The surface covered by this nanobody lay mainly on the β-strands of its target, a Bacillaceae protein annotated as an aldolase (the sequence may be a single domain of it). It offered exposed hydrophobic side chains, an N-terminal strand with backbone free to hydrogen bond, and part of an adjoining helix.

Target sequence: MLVTKVTVKLHRGLQARNTALFVDKACSFTSDVILSKSGISSDGKKLMRVMDLNVKDGDEIMLMVNGCDEHVTFDTLKSFLLDE

Starting nanobody: EVQLVESGGGLVQAGGSLRLFCAASGFTISDYNMAWLRQAPGKRREWVAMIMVEGTRFYADSVKDRFTISRDNAKNTVSLQMNSLKPEDTAIYFCAANRPEEVFSSDDLTHWGQGTQVTVSS

Predicted structure:
């Protein structure tokens, strides 16, 4: 299990197209993905749940990843959130 | 000087319950995410449950709805209530603390105490 705080660096945050891209990336891995913002958590593989977090550019969120491919999953999703 | 001490383990029949405790000394847990991990013989250490600074709780799928993590900031302790125990829950259970801004990895634990043994017989 890997967990860290991430300051999001996406121009439009995790809204609309960016949420769909994030969820598609998360679903390509077998590890569980959890996002949390201000005490509210969502399954990172569920489009509507991630949209409901209303993650904006500059927001601080928690990224948690757990599974057999957790390292590649974590690095991939963290890099996406940081626009790297 | 900084210590986490686990207790409350023991031998229990399948279907039984145990409550684990983790006492922290040398620091105040109120600013930390707190976690339970376990390691079965011949297996990698795995994450079990986590309670965030703001109180949100997360569980591994294998223990969801059976285990409950709680924190008591006044007593500087964390607990794990384990219900409906199965033989596959047999492991040494370890407590951990994580600053929210640092990366926590369940694989990189180098300074955990002895843990507390939980043995579930069929």
């Amino acid at each position: 299990m890997l967990v860290t705080k991430v300051t999001v660096k996406l121009h439009r945050g995790l809204q609309a197209r960016n949420t769909a891209l994030f969820v598609d990336k998360a679903c390509s891995f077998t590890s569980d993905v959890i996002l949390s913002k201000s005490g509210i958590s969502s399954d990172g593989k569920k489009l509507m749940r991630v949209m409901d977090l209303n993650v904006k550019d500059g927001d601080e969120i928690m990224l948690m990843v757990n599974g057999c491919d957790e390292h590649v999953t974590f690095d991939t999703l963290k890099s996406f959130l940081l626009d790297e | 000087e900084v210590q986490l001490v686990e207790s409350g383990g023991g031998l229990v029949q399948a279907g039984g319950s145990l409550r684990l405790f983790c006492a922290a000394s040398g620091f105040t847990i109120s600013d930390y995410n707190m976690a339970w991990l376990r390691q079965a013989p011949g297996k990698r250490r795995e994450w079990v449950a986590m309670i965030m600074v703001e109180g949100t709780r997360f569980y591994a799928d294998s223990v969801k709805d059976r285990f409950t993590i709680s924190r008591d900031n006044a007593k500087n302790t964390v607990s794990l209530q384990m219900n409906s125990l199965k033989p596959e829950d047999t492991a040494i259970y370890f407590c951990a603390a994580n600053r929210p801004e640092e990366v926590f990895s369940s694989d990189d634990l180098t300074h955990w105490g002895q843990g507390t043994q939980v043995t579930v017989s069929s």

Numbering is sequential along each chain and follows no antibody scheme. At the start, the binder's framework Trp47 and CDR2 residues Met50, Met52 and Phe58 covered a patch formed by target Met1, Val3, Ile34, Met62 and Met64. In CDR3, Pro100, Phe104 and Ser106 paired backbone to backbone with target Lys5, Val3 and Met1, respectively, while Val103 rested on target Phe74.

All structures and outcomes here are the predictions of a structural model, plausible but untested by experiment. Each variant was made from, and compared with, the best design so far, called the template.

## Variant 1

F58K+F104Y+S105K made binding far less likely by the model, and the template was kept. No reliable pose emerged, so the new contacts are unknown. Phe58 had covered target Ile34 and Met64, where a charged lysine would plausibly fit poorly, but its effect cannot be separated from the two changes beside the target's N-terminal strand.

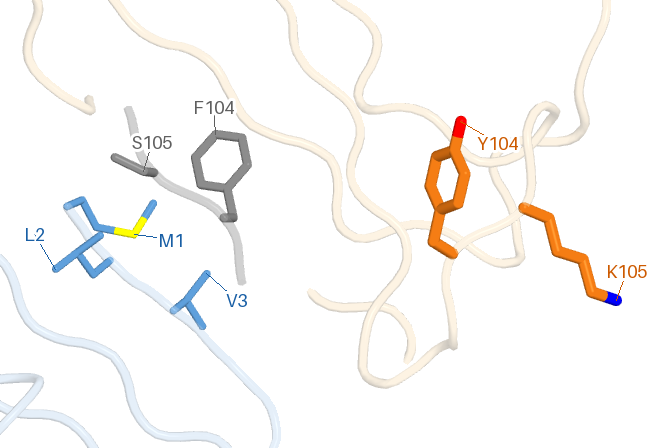
F104Y and S105K overlaid on the template's pose near target Met1, Leu2 and Val3, with old side chains gray, new ones orange and target residues blue. Dashes in these pictures mark polar contacts in a single prediction; the discussion ignores those that don't recur across predictions.

## Variant 2

F58Y+V103Y+F104V was also judged far less likely to bind and was dropped. The model could not place it with confidence. The mutations added a hydroxyl near target Ile34 and Met64, added bulk against Phe74, and removed a ring from Met1 and Val3. Any of these could have disturbed the hydrophobic fit.

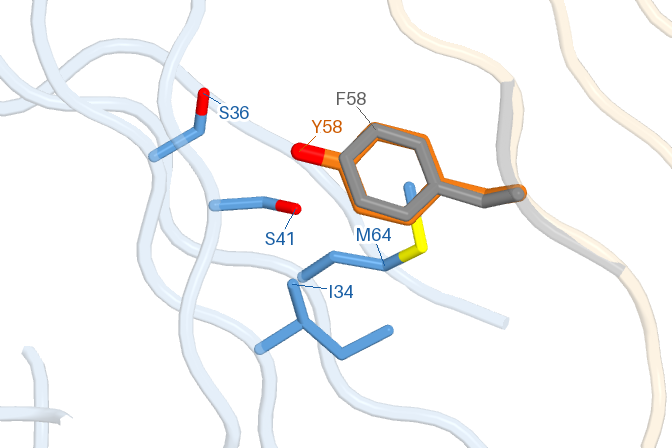
F58Y laid onto the template's pose, with target Ile34, Ser36, Ser41 and Met64.

## Variant 3

T56V+S106V left the predicted likelihood of binding about the same, so the template stood. Val56 settled against target Gly39, which threonine had only grazed, while Val106 lost the hydrogen bonds that serine had made to target Met1. The gain and loss may have cancelled, or both may have mattered little.

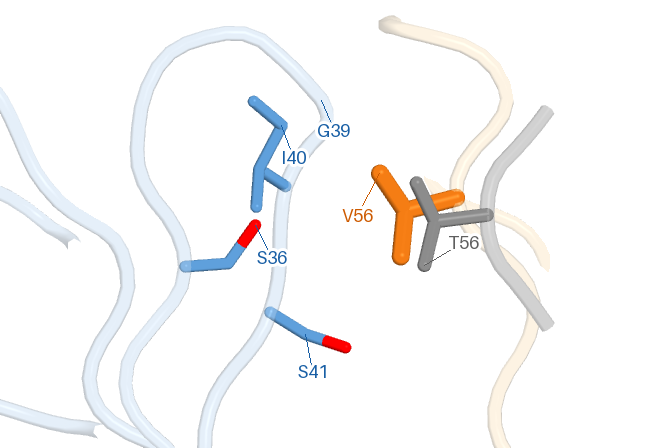
T56V beside target Ser36, Gly39 and Ser41.

## Variant 4

With M52L+E54D the nanobody was more likely to bind, by the model, and this became the template. Leu52 preserved methionine's contact with target Met62. Whereas Glu54 had hardly met target Gly39, Asp54 lay against it and hydrogen bonded to its backbone and to target Ser36. The shorter side chain seemingly placed the carboxylate better for this turn, although neither mutation was tested alone. Binder Thr56 also gained a hydrogen bond to target Ser36, and the backbone of binder Glu102 bonded to target Thr4.

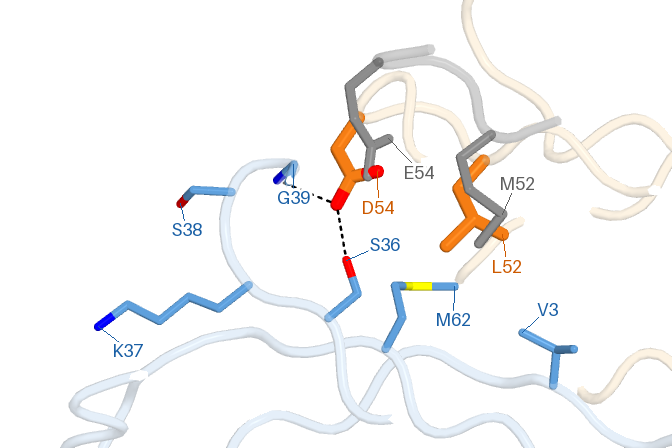
E54D and M52L with target Val3, Met62 and the stretch from Ser36 to Gly39.

## Variant 5

The model rated E101K+V103I+S106G much less likely to bind, and it was set aside. It had no dependable pose. The mutations reversed a charge near target Lys5, enlarged the side chain against Thr4 and Phe74, and removed a hydroxyl bonded to the Met1 backbone. Repulsion, crowding and a looser loop are all possible causes.

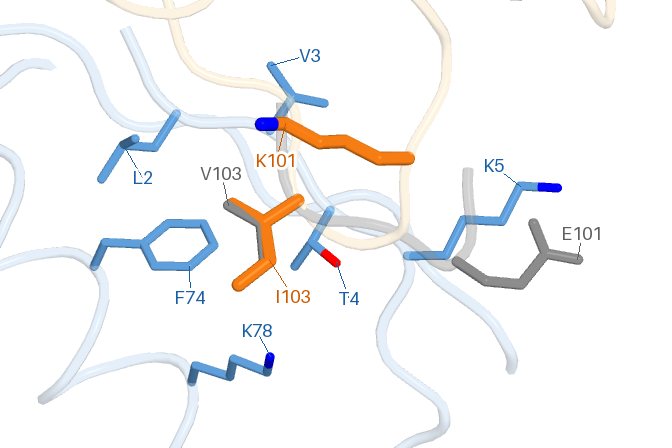
V103I and E101K near target Thr4, Lys5, Phe74 and Lys78.

## Variant 6

E101D+F104Y lowered the modelled chance of binding and was not kept. Asp101 stayed at the fringe of target Thr4 and Lys5, and Tyr104 retained phenylalanine's packing on target Met1 and Val3, along with the backbone bond. Binder Trp47 lost a contact with target Asn66, but otherwise the contacts do little to explain the decline.

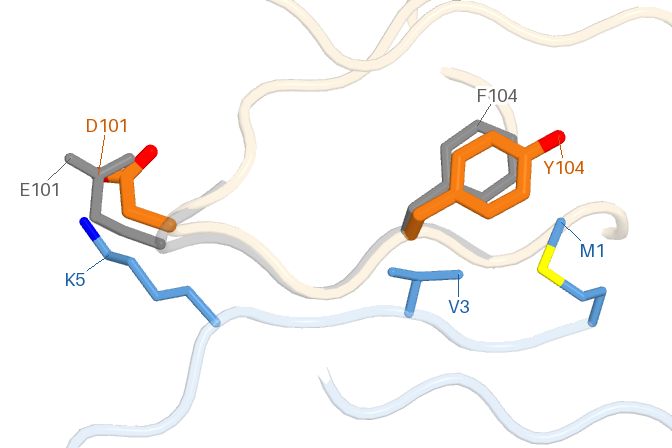
F104Y and E101D alongside target Met1, Val3 and Lys5.

## Variant 7

V103T+L109A raised the predicted likelihood of binding, and both mutations were carried forward. Thr103, close to valine in shape, stayed on target Phe74 and touched Leu2 in place of Thr4. Position 109 had no lasting target contact before or after. Binder Asp61 was no longer close to target Asp32, which may have eased repulsion, though Trp47 and Phe104 lost their packing on target Asn66 and Met1, respectively. The source of the gain remained unclear.

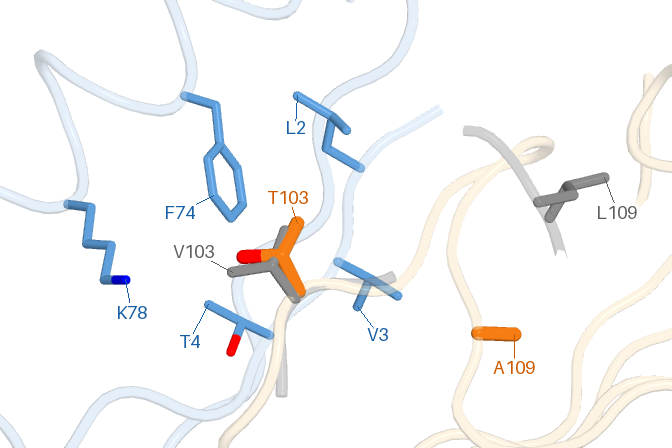
V103T and L109A, shown with target Leu2, Thr4 and Phe74.

## Variant 8

E102Y+T103V made no appreciable difference in the model, and the template was retained. Tyr102 bonded to target Thr4 through its backbone, as glutamate had, Val103 kept the contacts with target Leu2 and Phe74, and binder Pro100 gained one with target Met62. This suggests that the threonine hydroxyl was not essential.

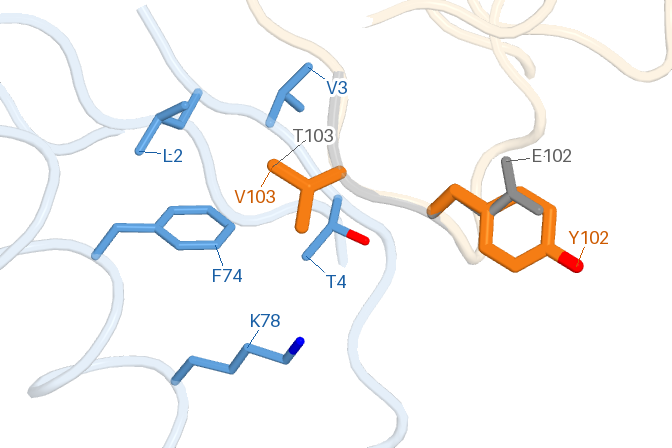
T103V and E102Y next to target Leu2, Thr4 and Phe74.

## Variant 9

Predicted binding became far less likely with M50W+L52I, which was discarded. No trustworthy pose was found. Met50 had fitted against the target's N-terminal strand at Val3, and Leu52 against Met62. A bulky indole or a β-branched isoleucine may have been unable to follow that surface.

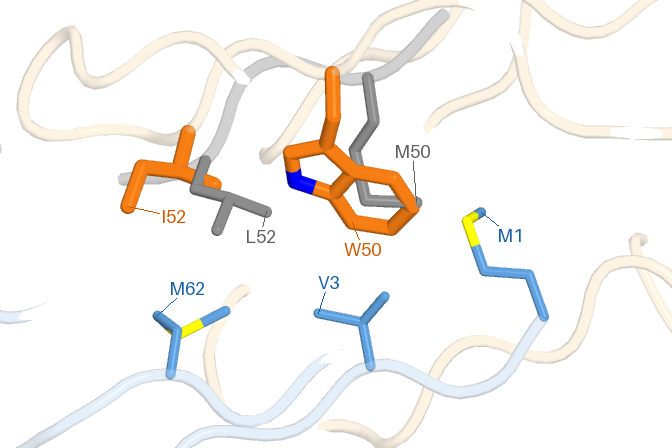
M50W and L52I with target Met1, Val3 and Met62.

## Variant 10

T56V+R57I+E102N was more likely to bind, according to the model, and took over as template. Val56 traded a hydrogen bond to target Ser36 for packing on Gly39. Position 57 still made no consistent contact, Asn102 kept the backbone bond to target Thr4, and binder Pro100 gained contact with target Met62. Both T56V and that proline contact had appeared in neutral variants, so neither clearly accounts for the improvement.

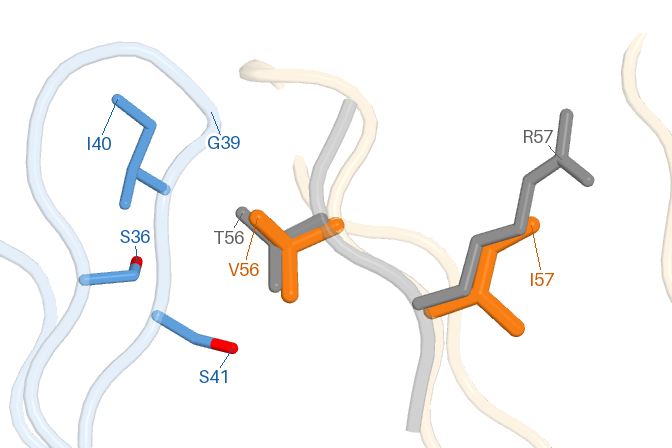
T56V and R57I near target Ser36, Gly39 and Ser41.

## Variant 11

N102H+S106V was about as likely to bind as the template, by the model, and was not adopted. His102 maintained the bond to target Thr4, as expected of a contact made through the backbone. Ser106 by now only brushed target Met1, so little was apparently lost when valine made no steady contact. Binder Trp47 gained a hydrogen bond to the Met1 backbone.

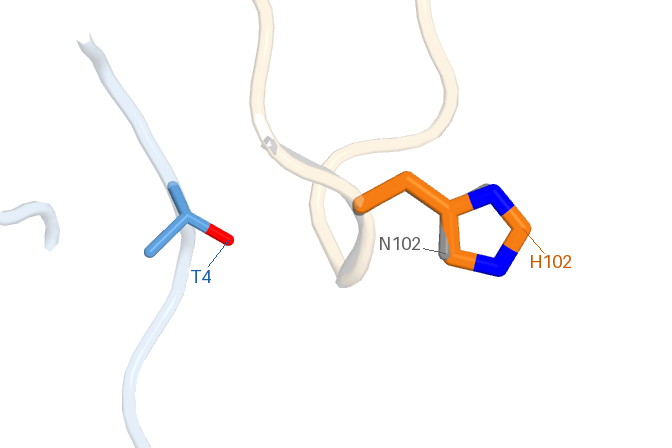
N102H beside target Thr4.

## Variant 12

V56L+E101R sharply reduced the modelled chance of binding, leaving the template in place. The pose was uncertain. Glu101 had bonded through its backbone to target Thr4, and arginine would bring positive charge near target Lys5, as lysine did in variant 5. Alternatively, leucine may have been too large against target Gly39.

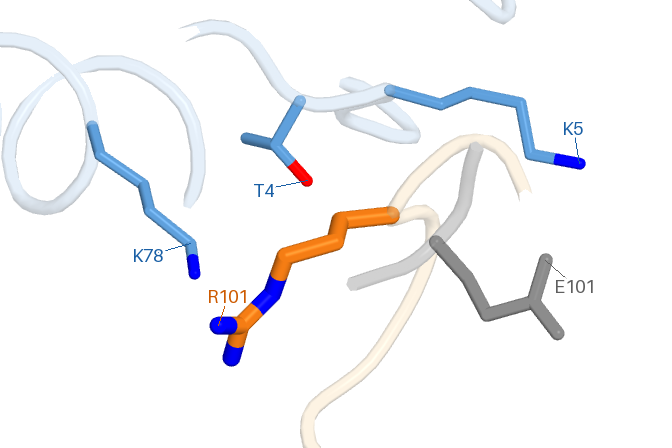
E101R superposed on the template's pose, with target Thr4, Lys5 and Lys78.

## Variant 13

L52Q+D54N+F104G came out far less likely to bind in the model and was rejected. It could not be placed reliably. A polar amide replaced the leucine on target Met62, the carboxylate bonded to target Ser36 and Gly39 became neutral, and the ring on target Val3 vanished. Each was a plausible loss.

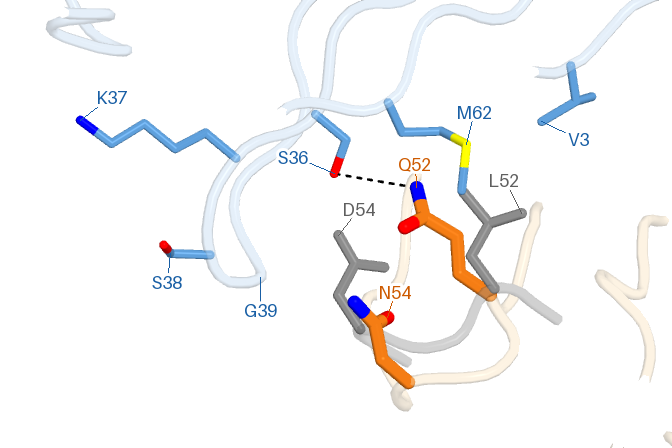
D54N and L52Q with target Val3, Ser36, Gly39 and Met62.

## Variant 14

For P100W+T103L+F104W the predicted likelihood of binding fell steeply, and the template held. Trp100 still touched target Lys5 but lost proline's backbone bonds to Thr4 and Lys5 and its contact with Met62. Trp104 kept the backbone bond to target Val3 without the packing, while Leu103 remained on target Leu2 and Phe74. The larger residues probably spoiled the fit along the strand, despite new contacts from binder Glu101 to target Lys5 and binder Ser106 to target Met1.

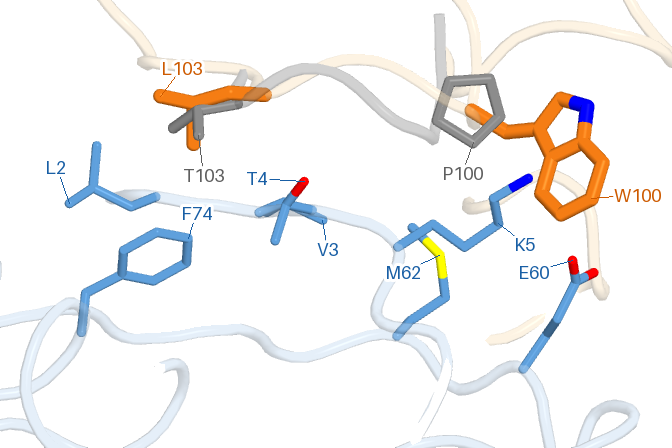
T103L and P100W among target Leu2, Thr4, Lys5, Met62 and Phe74.

## Variant 15

M50R+P100Y was much less likely to bind, by the model, and went no further. No convincing pose was obtained. Arginine would put a charge against the nonpolar target Val3, and tyrosine replaced the compact proline that had fitted against target Lys5 and Met62. Both readings agree with earlier variants at these positions, though neither was isolated.

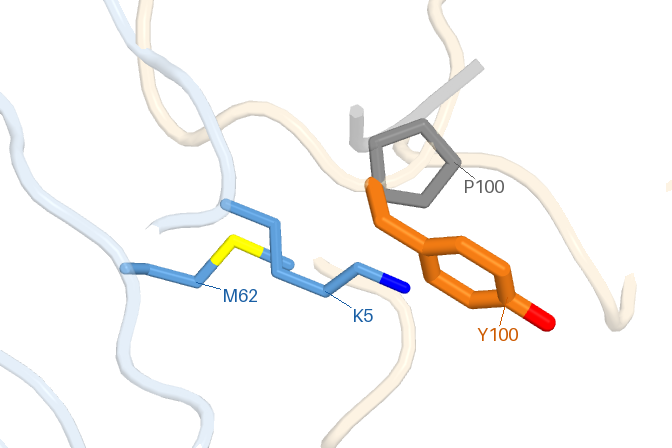
P100Y placed on the template's pose, with target Lys5 and Met62.

## Variant 16

V56T+S106Y made predicted binding far less likely and was not retained. Thr56 lost the contact with target Gly39 without recovering its earlier bond to Ser36, and binder Pro100 parted from target Met62. Tyr106 lay against target Met1 and paired with its backbone, and binder Trp47 reached target Met64. The binder may have shifted toward Met1 at the expense of more useful contacts.

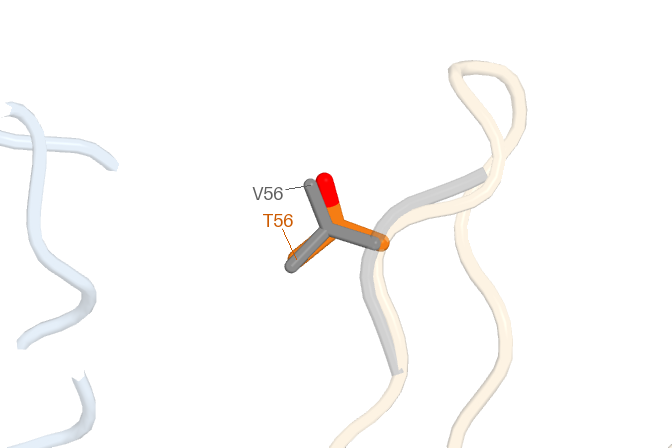
V56T with the old binder laid onto the new pose, and no target residue near enough to be drawn.

## Variant 17

The model found F58L+S106Y far less likely to bind, and the template was unchanged. Leu58 touched target Met64 but no longer Ile34, while Tyr106 hardly met target Met1 and binder Leu52 gained contact with Met64. Losing the broad phenyl ring may have been costly, but S106Y, shared with variant 16, is also suspect.

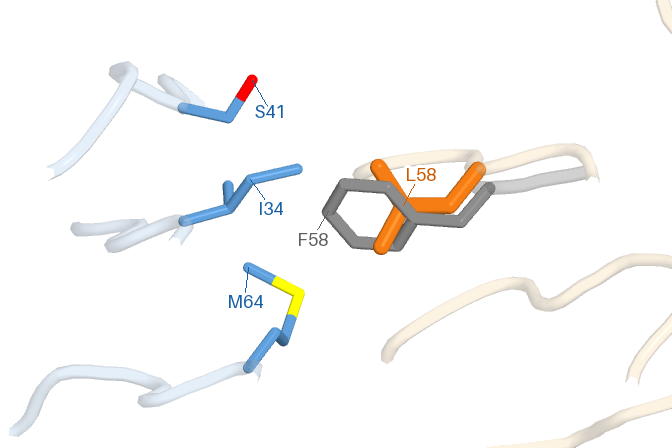
F58L with target Ile34, Ser41 and Met64.

## The resulting design

The best design was variant 10, which carried M52L+E54D+T56V+R57I+E102N+V103T+L109A relative to the start. By the model it was far more likely to bind than the starting nanobody, and its interface was predicted with confidence.

Final sequence: EVQLVESGGGLVQAGGSLRLFCAASGFTISDYNMAWLRQAPGKRREWVAMILVDGVIFYADSVKDRFTISRDNAKNTVSLQMNSLKPEDTAIYFCAANRPENTFSSDDATHWGQGTQVTVSS

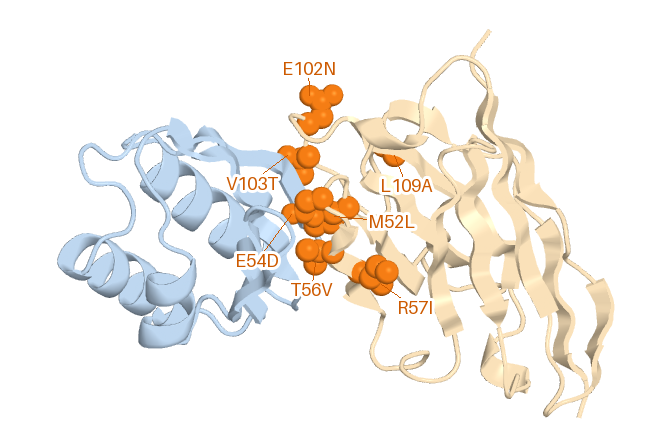
The whole final complex, with the target pale blue, the binder pale orange and side chains that differ from the start as orange spheres.

On this target, the predictions favor a CDR3 whose backbone runs along the N-terminal strand, bonding to target Val3, Thr4 and Lys5. Its preferred side chains are a compact proline at 100, threonine or valine at 103 against target Leu2 and Phe74, and phenylalanine at 104 over target Val3. Position 102 bonds through its backbone and accepts varied side chains.

Beside the strand, the predictions favor hydrophobic cover: binder Trp47 on target Met1, Met50 on Val3, Leu52 on Met62, and Phe58 across Ile34 and Met64. At the target's turn from Ser36 to Gly39, they favor a short hydrogen-bonding aspartate at binder position 54, with valine at 56 alongside.

They disfavor positive charge at binder positions 50, 58 and 101, large aromatic residues at 50, 100, 103 and 106, and replacement of Phe58 or Phe104. Because every variant combined mutations, these preferences at single positions remain inferences.